# Side-chain substitutions in a minibinder against a nucleotidyltransferase domain

The target was a nucleotidyltransferase domain-containing protein from Sphingobacteriales.

Target sequence: MEARRKQILQWLKSILDKHLGNTYRAFVFGSQANFSNLKHADIDLGILSDMPITSIQLMQINDAIEELPMLYNIDIIDFNLVDAKFRSIALQNIEWI

Starting minibinder sequence: PSEFEELEKLKEEFKKEGYAEIAEEIAKALKEAFEKGKTSEEVFKIAESIMEKHLKEKGSSSSYVNAMRYIVQRFYKAFLILLKRKKAQ

Computed backbone of the complex, before any changes:
């Protein structure tokens, strides 16, 4: 369980490094920041970068994730696009990858 | 009918969650794009444009923005599955 989760996070890190370079940070954050009725992904992955993620970058990241040998749904959240309330709640309980 | 099962399943899922309008729009657009042989890149842009329209019309709390981006990502991934099945045939 712990080793598989760590492996999945390492795969995600590699994909992000390839498409976002070295000027970003990424973290897993808790579902407490999403208070909608919407069913959420298995892993919520937040991105902090100097510039918003482009549509092409997001598409490429999702393409690469789909090729991973796993069944987990991964949601990519660009923290340049969230408001201050969401940001403050989400950052209370994170795991940097 | 069965080839679009993944898109129909997502549409019904998100309708139950209160996102019927955007889910119906994206599902319809993606079925048309698939029939016309659009690329995955074109499909992603179509879904994003539908999302951006809804954000402009209904405001943009971070919860709503996250919900809309999640819906787009889910439909895009379902479309990739459809493309893989088509190529396998």
């Amino acid at each position: 369980m712990e080793a598989r989760r760590k492996q999945i996070l390492q795969w995600l890190k590699s994909i992000l490094d390839k498409h976002l370079g070295n000027t970003y940070r990424a973290f897993v954050f808790g579902s407490q920041a999403n208070f909608s009725n919407l069913k959420h992904a298995d892993i919520d992955l937040g991105i902090l970068s100097d510039m918003p993620i482009t549509s092409i970058q997001l598409m490429q990241i999702n393409d690469a994730i789909e090729e991973l040998p796993m069944l987990y749904n991964i949601d990519i959240i660009d923290f340049n696009l969230v408001d201050a309330k969401f940001r403050s709640i989400a950052l209370q309980n994170i795991e940097w990858i | 009918p069965s080839e679009f099962e993944e898109l129909e399943k997502l549409k019904e899922e998100f309708k139950k969650e209160g996102y019927a309008e955007i889910a119906e729009e994206i599902a319809k657009a993606l079925k048309e794009a698939f029939e016309k042989g659009k690329t995955s890149e074109e499909v992603f842009k179509i879904a994003e444009s539908i999302m951006e329209k809804h954000l402009k019309e209904k405001g943009s709390s971070s919860s709503y923005v996250n919900a809309m981006r999640y819906i787009v990502q889910r439909f895009y991934k379902a479309f990739l599955i459809l493309l893989k099945r088509k190529k396998a045939q």

All structures and outcomes described here were computed, not measured.

## 1. Y19F+R69E

Y19F+R69E scored below the starting design, which remained the incumbent. The substitutions removed a hydroxyl from a binder loop and reversed a charge on helix 4. Neither design could be placed reliably on the target, so contacts offered no explanation.

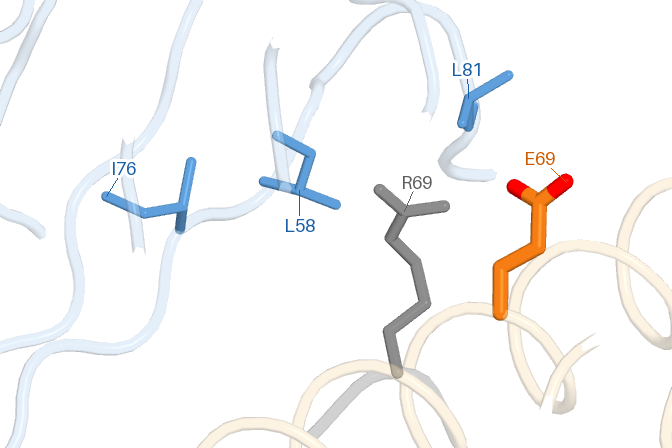
R69E with target Leu58, Ile76 and Leu81; in the close-ups, the old side chain is gray, the new one orange and target residues blue. Each close-up shows one of several predicted models, with close polar atoms joined by dashes; the discussion ignores those that don't recur across predictions.

## 2. N66Y

N66Y left predicted binding essentially unchanged and was not kept. A large aromatic side chain replaced a small amide on helix 4, but the binder's position on the target stayed uncertain.

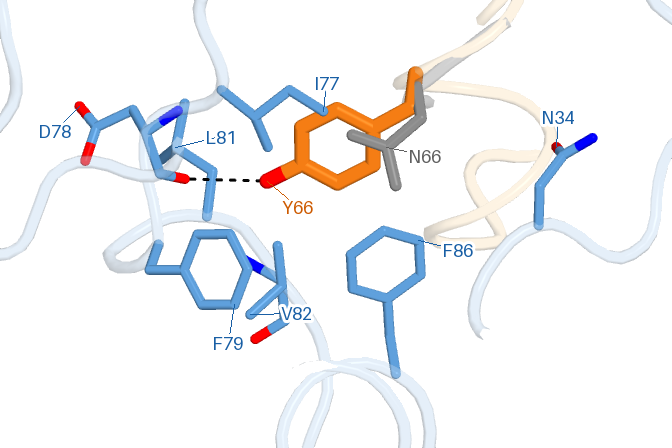
N66Y with target residues including Ile77, Leu81 and Phe86.

## 3. E13D+A67G

The variant E13D+A67G scored level with the starting design, which was retained. Shortening an acidic side chain on helix 1 and removing a methyl group from helix 4 produced no well-defined binding mode.

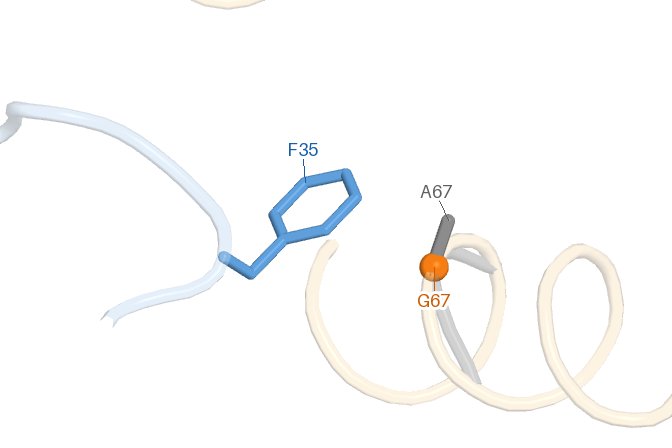
A67G with target Phe35, the old binder superimposed on the new pose.

## 4. E17Y+Q73D

The calculation disfavored E17Y+Q73D. Helix 1 exchanged an acid for an aromatic ring, and helix 4 acquired a negative charge. With the pose still unresolved, the decline could not be traced to a contact or to either substitution.

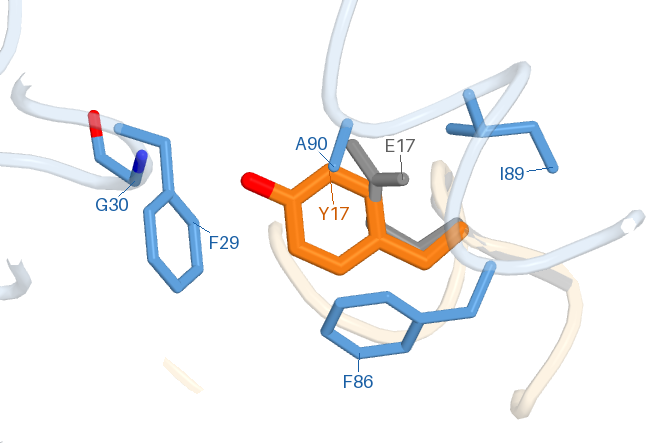
E17Y with target residues including Phe29, Phe86 and Ile89, the old binder overlaid on the new pose.

## 5. K77W

Predicted binding was weaker with K77W, and the starting design stayed in place. A bulky indole replaced a flexible, positively charged side chain on helix 4, but neither model was dependable enough to show why this hurt.

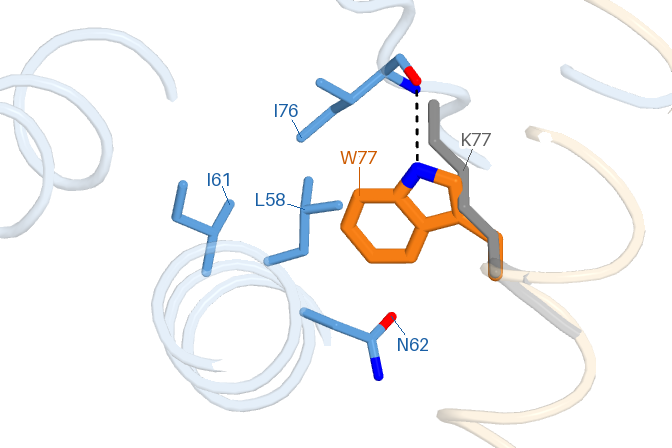
K77W with target Leu58, Ile61, Asn62 and Ile76, the old binder superimposed on the new pose.

## 6. I81R

I81R scored far above the starting design and became the incumbent. The binder now adopted a well-defined pose, in which Arg81 on helix 4 lay against target Glu66 and formed a salt bridge with it. Isoleucine offers only a hydrocarbon surface, whereas arginine can both pack along a glutamate and pair with its charge. That match to an acidic stretch of target helix probably helped fix the binder's orientation.

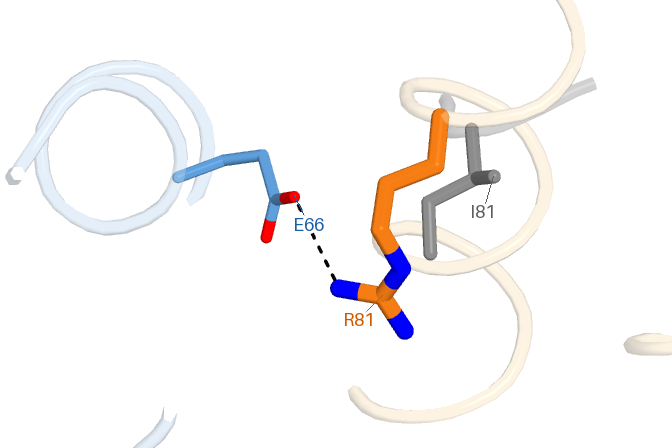
I81R with target Glu66.

## 7. E13R

E13R weakened predicted binding relative to the new incumbent and was dropped. On helix 1, Glu13 had made no persistent target contact, while Arg13 hydrogen-bonded to the backbone of target Lys39.

Helix 4 also changed its contacts. Binder Arg69 met target Leu81, and binder Gln73 left target Asn62 and bonded to the backbone of Ile76. Binder Ser62 lost its hydrogen bond to target Asp83, and binder Asn66 its packing against target Ile77. These losses may have outweighed the gains.

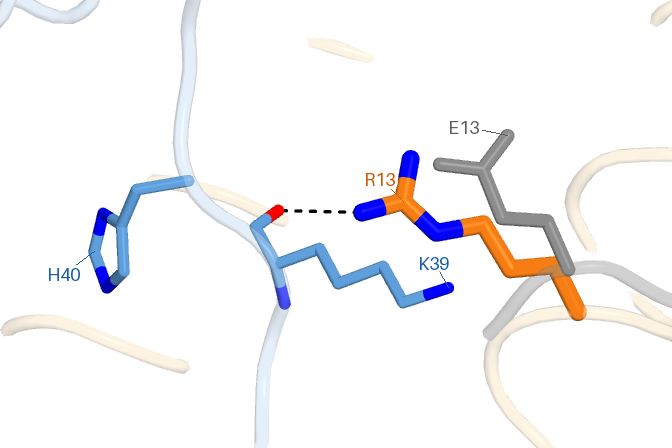
E13R with target Lys39 and His40.

## 8. S40K+Y70K

S40K+Y70K was favored by the calculation, and both substitutions were carried forward. On helix 3, Ser40 had lacked a steady partner, but Lys40 reached target Asp63 to form a salt bridge. On helix 4, Tyr70 had rested against target Leu38, Ala41 and Asp75; Lys70 kept only the aspartate, now pairing with its charge.

Binder Phe14, Glu17 and Tyr19 released target Leu38, while binder Arg69 and Gln73 engaged target Leu81 and Ile76, respectively. Better charge complementarity plausibly repaid the lost packing, although neither lysine could be credited separately.

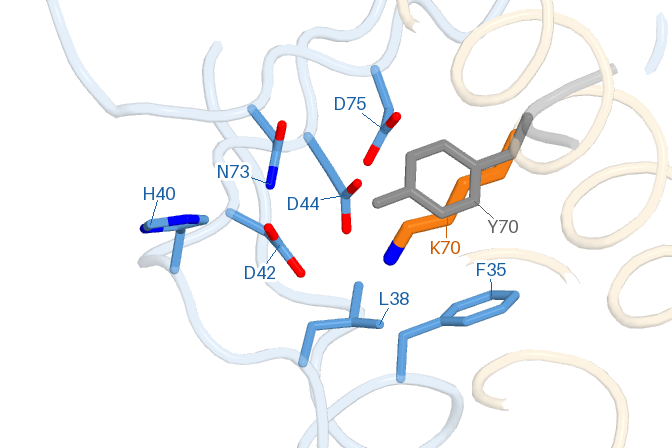
Y70K with target residues including Leu38, Asp42, Asp44 and Asp75.

## 9. K84R

K84R made no appreciable difference to predicted binding, so the incumbent kept Lys84. This helix 4 lysine formed a salt bridge with target Glu67, whereas arginine only grazed Glu66 and Glu67. Elsewhere, the binder gained packing against target Asp83 and Leu58 and lost it against Phe86. Either these changes balanced, or the salt bridge contributed little.

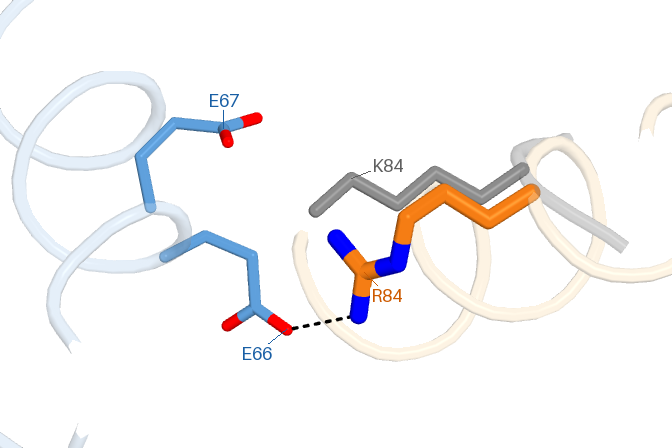
K84R with target Glu66 and Glu67.

## 10. V65I+K77L

V65I+K77L, both on helix 4, scored below the incumbent. Ile65 settled against target Leu81, which the smaller valine had only brushed. Leu77 still touched target Asn62 but could not reproduce the hydrogen bonds from Lys77 to that residue and to the backbone of target Ile74. Among other changes, binder Ser62 lost its hydrogen bond to target Asp83. The missing polar contacts were a likely cost, though the substitutions were not tested apart.

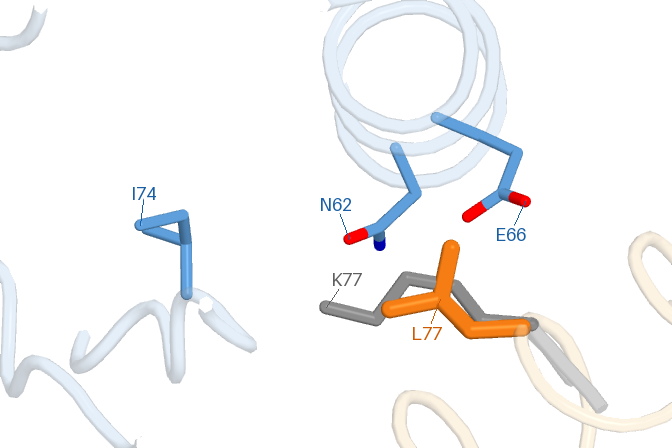
K77L with target Asn62, Glu66 and Ile74.

## 11. K40I+F44H

With K40I+F44H, predicted binding was far weaker. In the incumbent's helix 3, Lys40 paired with target Asp63, and Phe44 covered target Ser55, Leu58 and Met59. The variant could no longer be placed with confidence. Removing the charge while making the ring smaller and more polar may have undone this helix's hold, but the share due to each change was unknown.

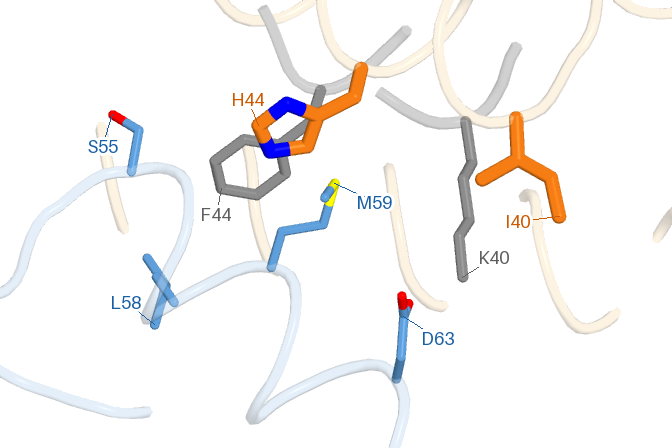
K40I+F44H with target Ser55, Leu58, Met59 and Asp63.

## 12. F44K

The single substitution F44K was disfavored by the calculation. Lys44 retained contact with target Met59, gave up Ser55 and Leu58, and formed a salt bridge with Asp63 as the pose shifted. Binder Lys40 lost its own bridge to that aspartate, and binder Glu41 brought a like charge close to it. Binder Glu48 also lost its hydrogen bond to target Ser55. Despite some new packing nearby, the variant apparently sacrificed a good aromatic fit merely to exchange ion pairs.

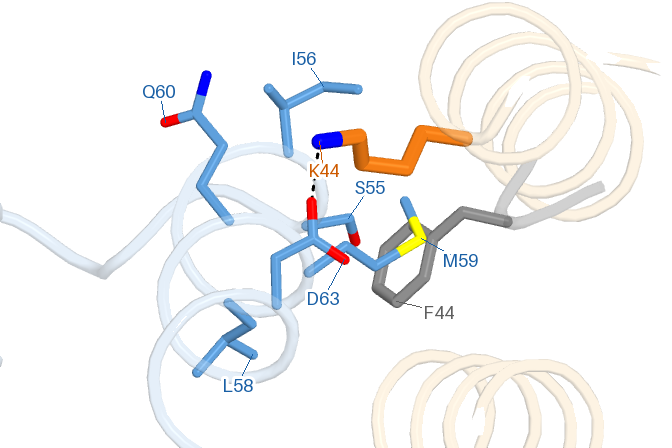
F44K with target residues including Ser55, Leu58, Met59 and Asp63.

## 13. R74S

R74S gave weaker predicted binding than the incumbent. From helix 4, Arg74 had bridged Asp42 and Asp75 on the target's strands and lain against target Asn73. Serine, short and neutral, scarcely reached Asp75. The result suggested that this acidic patch called for both length and positive charge.

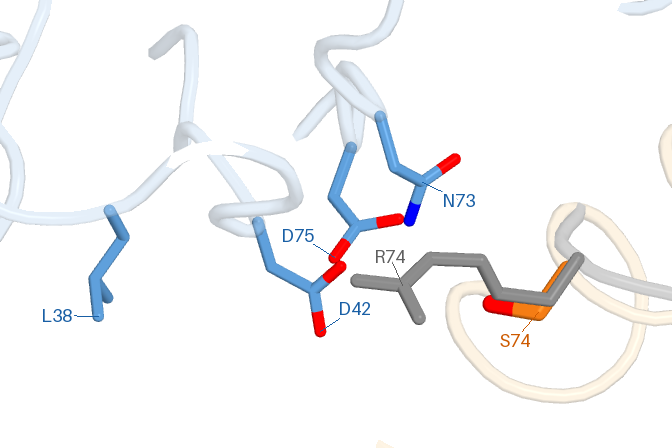
R74S with target Leu38, Asp42, Asn73 and Asp75.

## 14. R69M

R69M scored above the incumbent and replaced it. Both the old and new helix 4 side chains packed against target Leu81, so a change of partner did not explain the gain. Methionine may have suited the leucine better because it offered a flexible nonpolar surface without a charged group needing solvation.

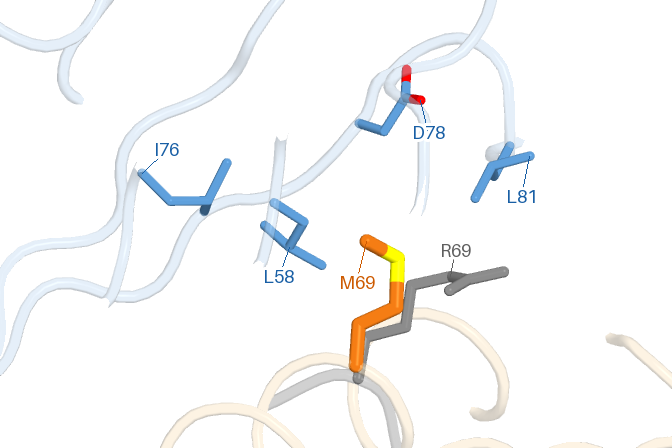
R69M with target Leu58, Ile76, Asp78 and Leu81.

## 15. N66Y

In this background, N66Y strengthened predicted binding and was kept. Asn66 had touched target Ile77. Tyr66 preserved that contact, extended to target Phe29, Asp44 and Phe86, and hydrogen-bonded to Asp44. Its ring appeared to suit the hydrophobic cluster, and its hydroxyl the neighboring acid.

The same substitution had been neutral in variant 2. Its benefit probably depended on the intervening substitutions holding helix 4 in a defined position.

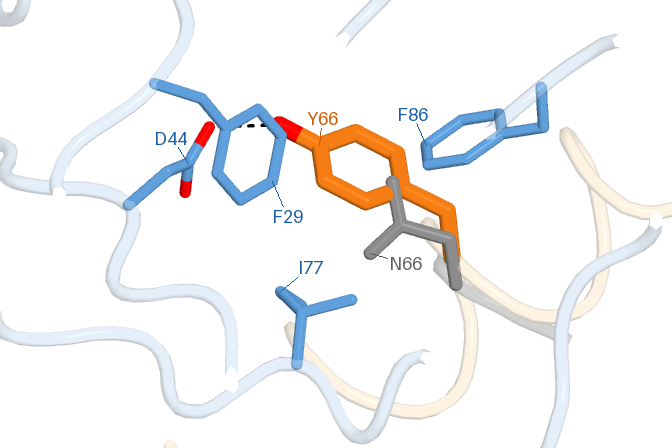
N66Y with target Phe29, Asp44, Ile77 and Phe86.

## 16. K70N

The calculation disfavored K70N. In this incumbent, Lys70 lay against target Asp75 without the earlier salt bridge. Asn70 hydrogen-bonded to that aspartate and touched target Leu38, to which binder Phe14 and Glu17 also returned. However, binder Arg74 lost its bridge to target Asp42, and binder Gln73 its contact with target Leu58. Positive charge near the acidic strands seemed more valuable than added contact around Leu38.

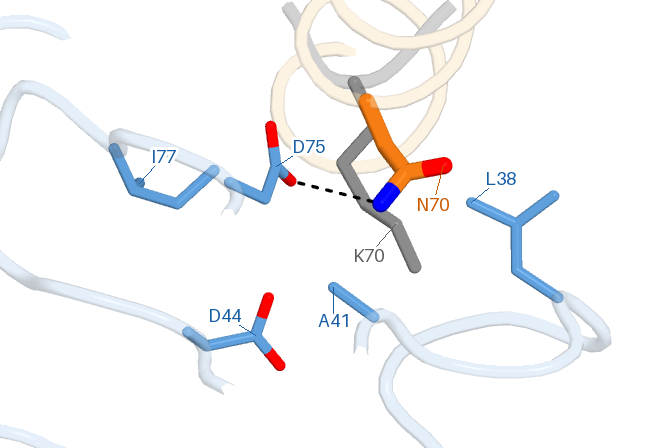
K70N with target residues including Leu38, Asp44 and Asp75.

## 17. F44P

F44P scored below the incumbent and was not adopted. Pro44 maintained contact with target Ser55 and Met59 but not Leu58. The binder gained contacts around target Leu38 and Lys39, while its Tyr66 stopped packing against target Asp44 and its Arg74 released target Asp42 and Asn73. Besides being smaller than phenylalanine, proline lacks a backbone amide hydrogen and may have distorted helix 3.

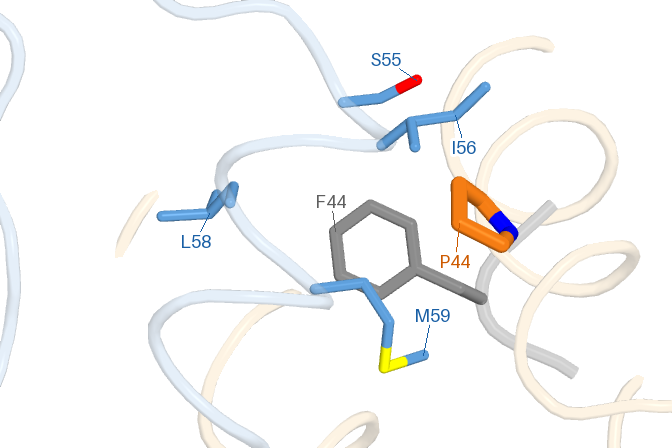
F44P with target Ser55, Ile56, Leu58 and Met59.

## The final design and the target's preferences

The best design was variant 15, carrying S40K+N66Y+R69M+Y70K+I81R. It scored far above the starting design, and its interface was confidently predicted.

Final sequence: PSEFEELEKLKEEFKKEGYAEIAEEIAKALKEAFEKGKTKEEVFKIAESIMEKHLKEKGSSSSYVYAMMKIVQRFYKAFLRLLKRKKAQ

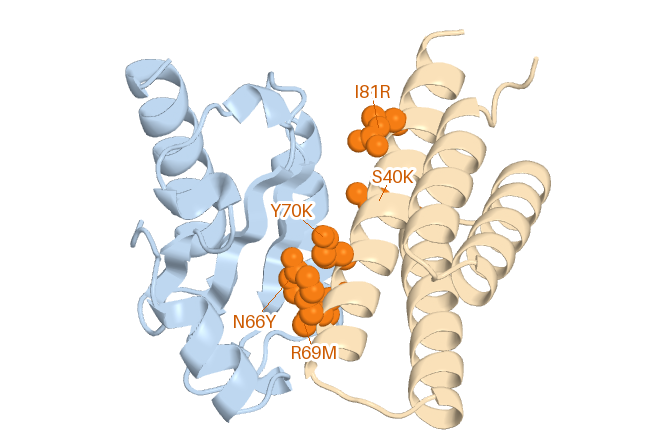
The final complex, with the target pale blue, the binder pale orange and side chains that differ from the start as orange spheres.

The predictions favored an interface carried by helix 4 and supported by helix 3, with long, positively charged side chains facing the target's acids. Binder Arg81 at target Glu66 was the clearest case. Binder Arg74 paired with target Asp42 and Asp75, with binder Lys70 alongside, and binder Lys40 met target Asp63. Position 84, near target Glu67, accepted lysine or arginine.

Nonpolar patches were best served by aromatic or hydrophobic binder residues: Phe44 against target Leu58 and Met59, Met69 against target Ile77 and Leu81, and Tyr66 among target Phe29, Ile77 and Phe86. Hydrogen bonds completed the fit, from binder Glu48, Ser62 and Tyr76 to target Ser55, Asp83 and Asp63, respectively, and from binder Gln73 and Lys77 to target Asn62 and the strand backbone.

The calculations argued against lysine or proline at binder position 44, short neutral residues at 70 and 74, and, less conclusively, hydrophobic replacements for Lys77. They also disfavored variants that gained contacts around target Leu38 and Lys39 while giving up others along helix 4.